Mutations in a helical minibinder directed at a DUF3077 domain-containing protein

Target sequence: MTKIVPDPPPTTQTSTTFGSCNGSHDPLFAVRAGVSSEDALVHASVLLKSAYQTNAHACDMVNEEVRGLLWATEQSLEMSLALVEALLDEVEARSATAAVLRRTQQAEQASVKS

Starting binder sequence (64 residues): SLSYLKNYAEAIKTDIEQGDVKSAKRALKLLKKMLKGEEDGSEEEKEIIRQMIKDLEEFLAENS

Co-folded model of the target and the binder:
Amino acid sequence: MTKIVPDPPPTTQTSTTFGSCNGSHDPLFAVRAGVSSEDALVHASVLLKSAYQTNAHACDMVNEEVRGLLWATEQSLEMSLALVEALLDEVEARSATAAVLRRTQQAEQASVKS
Amino acid sequence: SLSYLKNYAEAIKTDIEQGDVKSAKRALKLLKKMLKGEEDGSEEEKEIIRQMIKDLEEFLAENS
Repeated sequence: MTKIVPDPPPTTQTSTTFGSCNGSHDPLFAVRAGVSSEDALVHASVLLKSAYQTNAHACDMVNEEVRGLLWATEQSLEMSLALVEALLDEVEARSATAAVLRRTQQAEQASVKS
Repeated sequence: SLSYLKNYAEAIKTDIEQGDVKSAKRALKLLKKMLKGEEDGSEEEKEIIRQMIKDLEEFLAENS
């Protein structure tokens, strides 16, 4: 009998601090260990989309030289969002597989018990 | 603290405008968790989150 045990959902493994303004003070913010990778990635996607929209707005307000810099930023934001969305697809696929395996194991346990 | 909700509102508005059902479902799930975790948050923040949830649910009911 070949049995696949589902992996636990991934979570952040360490706390990451930020908001120290180039070392001017202790960090003001943290990503805590144990945060669901799915939740962290959705937060990141939201922030990247908002940054994309803000950058696009700014493109309408600047001269051509500055606009060229903002286009480079736009490309980085698009690439970052695509990477985050690919990771979300993977995390969601793993969660769907884990849910199927749990239901199969529960059905097997119920059958043995009867 | 209200400024981070503006980022969420912009992303959600974009999802709805572009018909992005997948992103809307992800955002809805996250916002419901945020609302549950904001037991001690301001009522203003909670109402903004509730409105975003309502908007997403309406969009998804029409486009799922």

The site was a helical surface of the target, where the nonpolar V42, V46, L47 and L88 lay among H43, K49, S50 and the acidic E38, D39, D89 and E92. Binder helix 1 ran along the target from H43 to S50, while helix 2 covered V42 and offered basic side chains to the acids. All structures were predictions, and every verdict on binding was computed from the modelled interface rather than measured. Each round mutated the best design so far, the incumbent, and was judged against it.

Round 1 introduced A11->R in helix 1, where alanine rested against target V46 and K49. The mutation was computed to be unfavorable. The binder could no longer be placed reliably, perhaps because arginine crowded the site and brought positive charge beside K49.

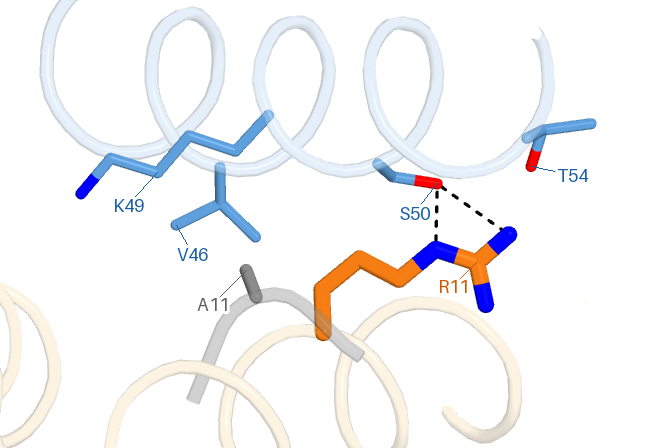
A11->R beside target V46, K49, S50 and T54, with the old side chain gray, the new one orange and target residues blue. Here and below, any dashes link polar atoms that lie close in one sampled model; the text counts only contacts that most of the models share.

Round 2 made L2->I at a helix 1 position lacking any consistent target contact. Predicted stability was essentially unchanged, and the incumbent stayed. Isoleucine likewise found no partner.

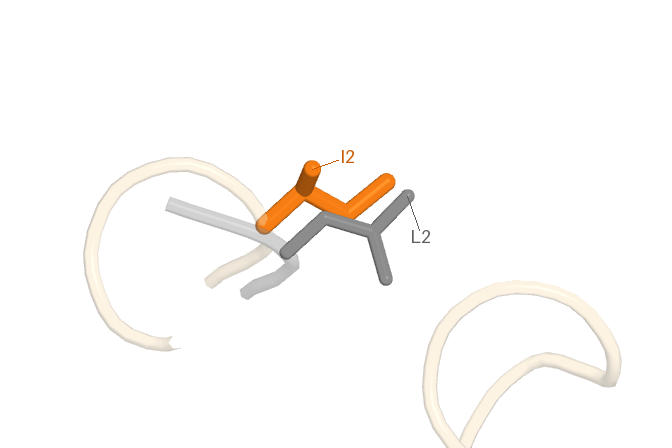
L2->I, with no target residue close enough to draw.

Round 3 combined Y8->F in helix 1 with L30->R in helix 2. The tyrosine had hydrogen-bonded to target H43 and leaned on H43 and V46, while the leucine lay against target D39, V42 and H43. The pair was predicted to destabilize the complex and was dropped. No dependable binding arrangement emerged, and this round alone could not separate the two mutations.

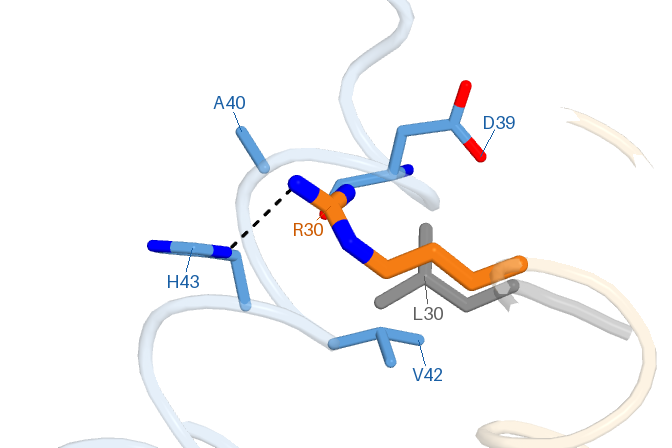
L30->R beside target D39, A40, V42 and H43.

Round 4 tested Y8->F alone, removing the hydroxyl that bonded to target H43. This was computed to be favorable and gave a new incumbent. Phenylalanine retained the contact with target V46, while binder Y4 took over the hydrogen bond and settled against target H43 and L47, which may explain the gain. The result implicated L30->R in the previous loss, probably because it put a charge over target V42.

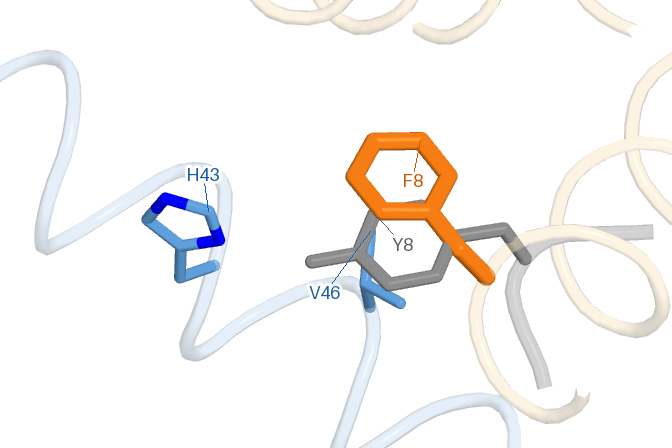
Y8->F beside target H43 and V46.

Round 5 paired T14->M in helix 1 with G37->E in helix 2. The threonine had hydrogen-bonded to target Q53, and the glycine had no regular partner. Together the mutations were predicted to stabilize the complex, and both were carried forward. Methionine stretched across target K49, Y52 and Q53, binder E37 stayed clear of the interface, and binder M34 lost touch with target H43. Broader coverage by the flexible, nonpolar M14 was a plausible cause, although neither mutation was tested alone.

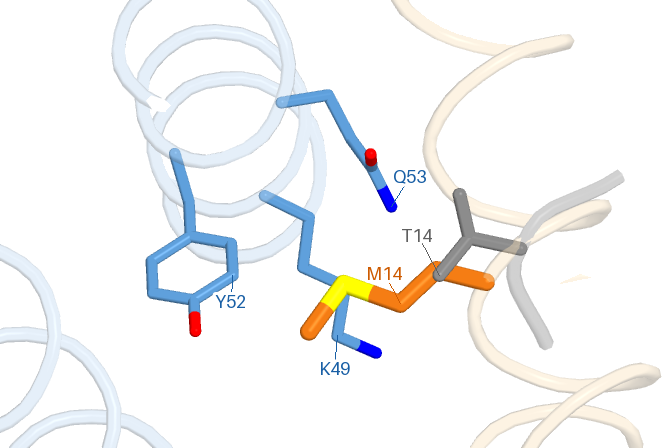
T14->M beside target K49, Y52 and Q53.

Round 6 brought E10->Y in helix 1 and K33->M in helix 2. The glutamate had hydrogen-bonded to target S50, and the lysine lay along target D39 in a salt bridge. The combination was computed to be unfavorable and was discarded. Tyrosine contacted target S50 and Q53 without the hydrogen bond, while methionine only grazed D39. The lost polar interactions may have outweighed new packing by binder N7, F8 and R26, but each mutation's share was unresolved.

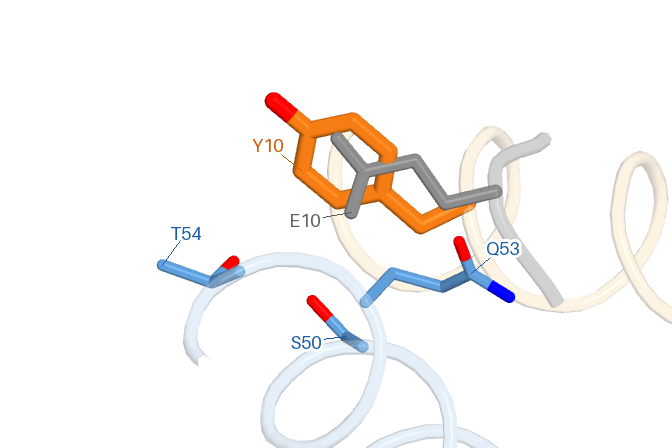
E10->Y beside target S50, Q53 and T54.

Round 7 placed S3->E early in helix 1, where serine did not engage the target. The computed effect was neutral, so serine remained. Glutamate also stayed out of contact, and reduced packing between binder K33 and target D39 had no evident cost.

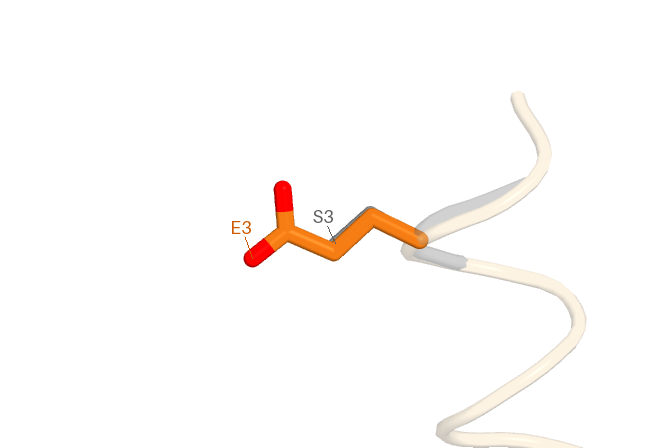
S3->E, with the old binder overlaid on the new pose and no target residue near enough to draw.

Round 8 made A27->V in helix 2, where alanine had no persistent target contact. The mutation was predicted to stabilize the complex and joined the incumbent. Valine lightly brushed target V42 and V46, and binder N7, F8 and E10 gained packing against target L47, H43 and S50, respectively. The extra nonpolar bulk may have filled a small gap and helped seat helix 1.

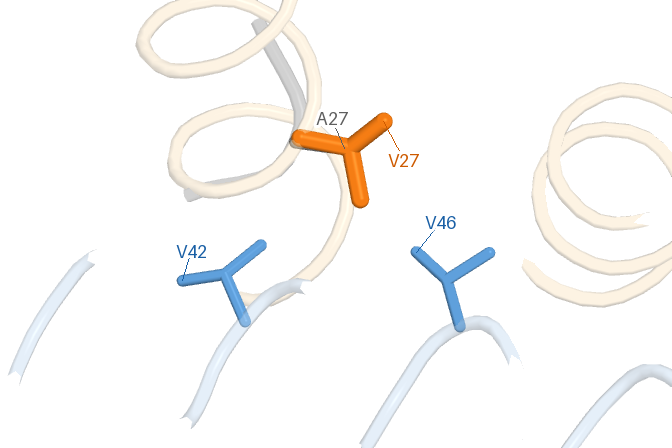
A27->V beside target V42 and V46.

Round 9 removed the helix 2 side chain covering target D39, V42 and H43 through L30->G. This was computed to be strongly unfavorable. Glycine kept only a glancing contact with D39, and the binder shifted. Although binder Y4 reached target F29 and binder V27 pressed against target V42, binder N7 lost its hold on target L47 and S50. Leucine thus appeared to be a hydrophobic anchor that positioned both helices.

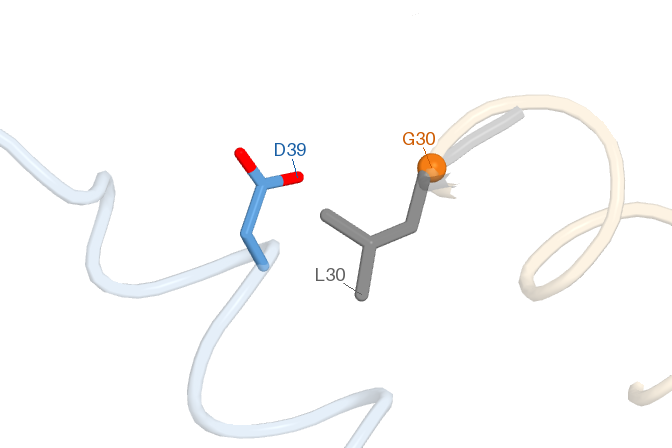
L30->G beside target D39, with the old binder overlaid on the new pose.

Round 10 tried S23->G in helix 2, where serine hydrogen-bonded to target K49. The complex was predicted to be about as stable, and the incumbent was kept. Glycine scarcely reached K49, suggesting that the bond was dispensable, perhaps because binder D15 also paired with that lysine.

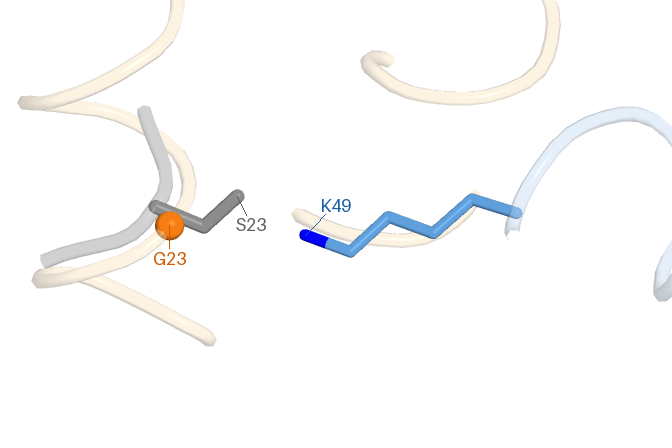
S23->G beside target K49.

Round 11 combined the reversion F8->Y with E38->M in a binder loop. Phenylalanine had rested on target H43 and V46, whereas binder E38 had no stable contact. The pair was computed to be neutral and was not adopted. Tyrosine kept those contacts, regained the H43 hydrogen bond and reached target F29, while methionine met target L28. Binder E10 bonded to target S50, but binder Y4 released target H43 and L47. Gains and losses may have cancelled, with the two tyrosines apparently competing for H43.

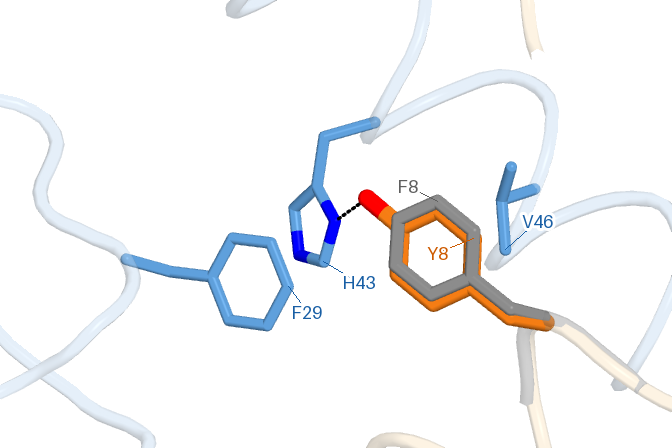
F8->Y beside target F29, H43 and V46, with the old binder overlaid on the new pose.

Round 12 introduced R26->K in helix 2. Arginine had lain against target V42 and L88 while forming salt bridges with target D89 and E92. The mutation was predicted to destabilize the complex. Lysine retained only the E92 bridge, implying that positive charge alone could not replace arginine's reach and broad guanidinium group.

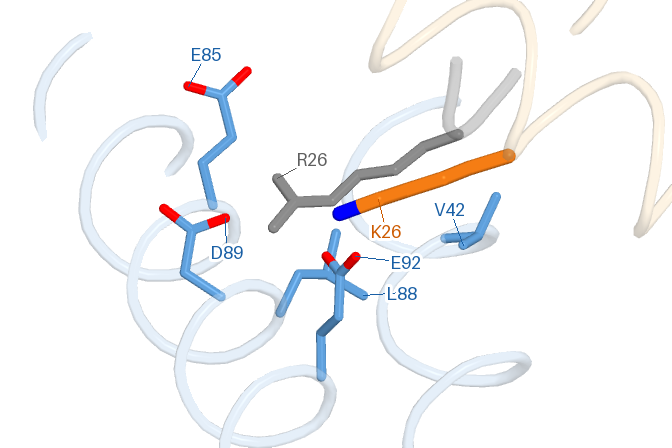
R26->K beside target V42, E85, L88, D89 and E92.

Round 13 made Q18->E in helix 1, where glutamine had no lasting target partner. Computed stability hardly moved, leaving the incumbent in place. Glutamate was equally uninvolved, which probably explained the tolerance for added charge.

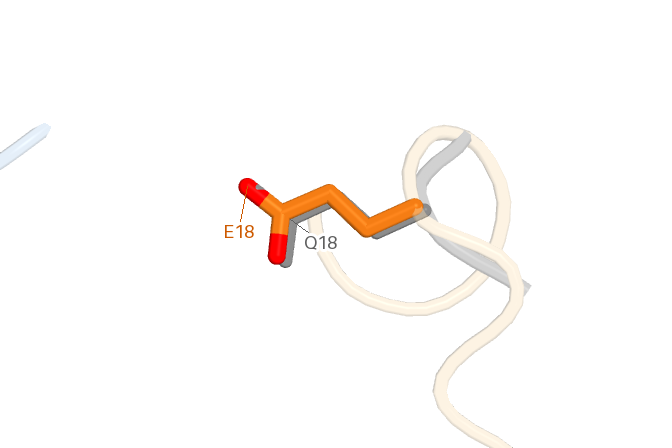
Q18->E, with no target residue within drawing distance.

Round 14 applied A11->L to the helix 1 alanine facing target V46 and K49. It was predicted to destabilize the complex greatly. Leucine touched both residues and target S50, but binder E10 lost its packing against S50 and binder M14 parted from target Y52. As with arginine, the likely problem was size, since a bulky side chain here could hinder the close approach of its neighbors.

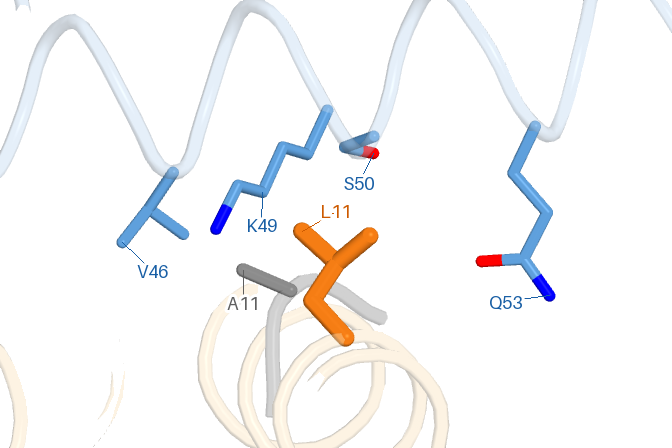
A11->L beside target V46, K49, S50 and Q53.

Round 15 tested Y4->D in helix 1, where tyrosine hydrogen-bonded to target H43 and lay against H43 and L47. No appreciable change was predicted, and tyrosine was retained. Aspartate preserved the hydrogen bond without the packing, suggesting that the ring was not essential.

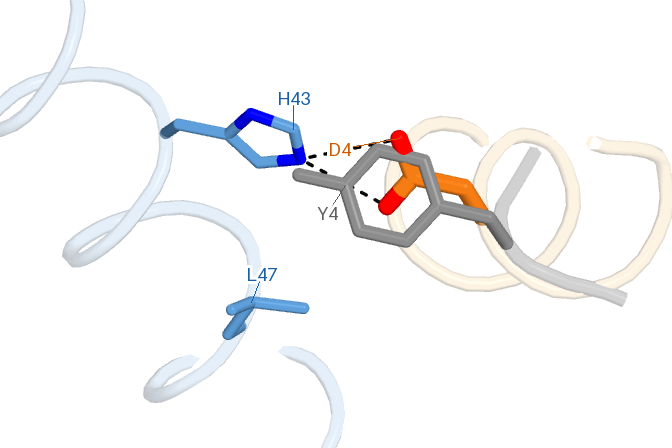
Y4->D beside target H43 and L47.

Round 16 put E39->P in a binder loop, at a position without sustained target contact. The mutation was computed to be neutral and was not kept. Proline also remained outside the interface, and the loop seemed to accept its rigidity.

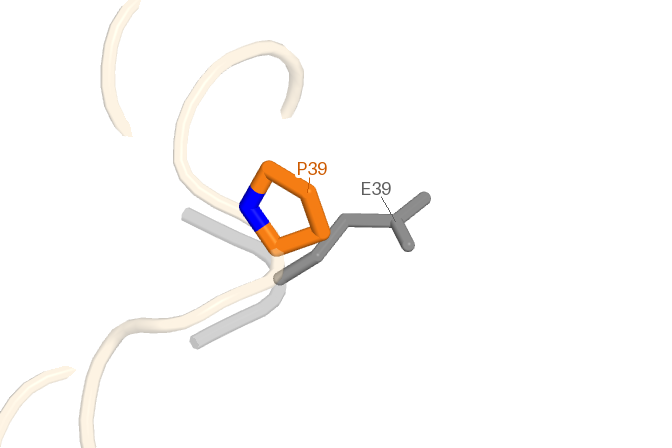
E39->P, with no target residue close enough to show.

Round 17 reversed a helix 2 charge with K33->E, where lysine formed a salt bridge with target D39. Predicted stability was about the same, and the incumbent stood. Glutamate sat near the like-charged D39, so the contacts did not explain the absence of a penalty.

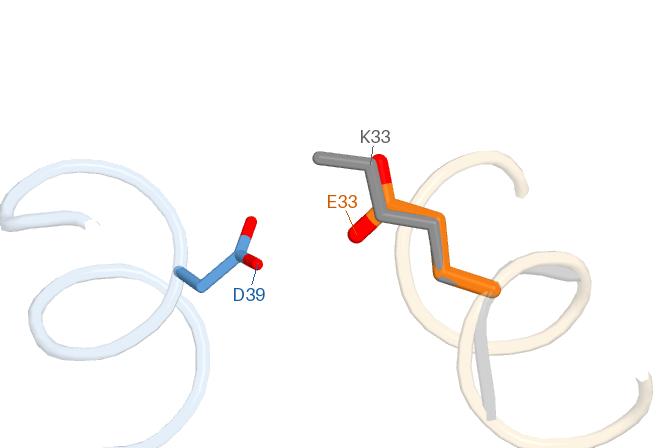
K33->E beside target D39, with the old binder overlaid on the new pose.

The best design was the incumbent from round 8, carrying Y8->F, T14->M, A27->V and G37->E. It was computed to be far more favorable than the start, and its interface was predicted with confidence.

Final binder sequence: SLSYLKNFAEAIKMDIEQGDVKSAKRVLKLLKKMLKEEEDGSEEEKEIIRQMIKDLEEFLAENS

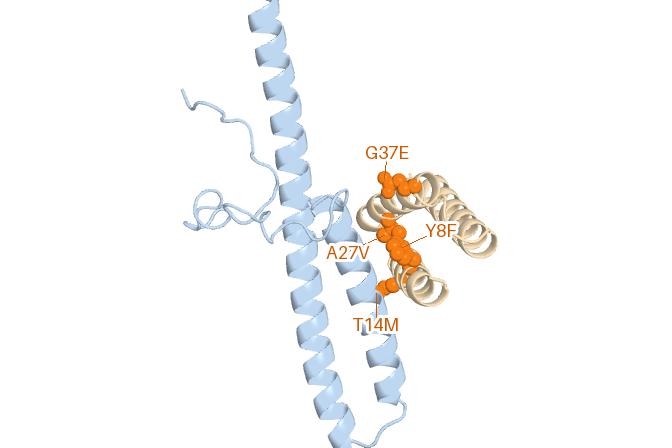
The final complex, with the target pale blue, the binder pale orange and side chains that differ from the start as orange spheres.

Overall, the predictions favored a close nonpolar fit over target V42 and V46. On binder helix 1, this meant a small alanine at 11, phenylalanine at 8 with a hydrogen-bonding partner for target H43 at 4, and probably methionine at 14 to cover target K49, Y52 and Q53. On helix 2, it meant valine at 27, leucine at 30, and arginine at 26 to span target D89 and E92. The polar contacts of binder S23 and K33 appeared dispensable, and single mutations away from the interface made little difference. The changes to avoid in the binder, according to these predictions, were bulk at 11, glycine or probably arginine at 30, lysine at 26, and tyrosine at 10 combined with methionine at 33.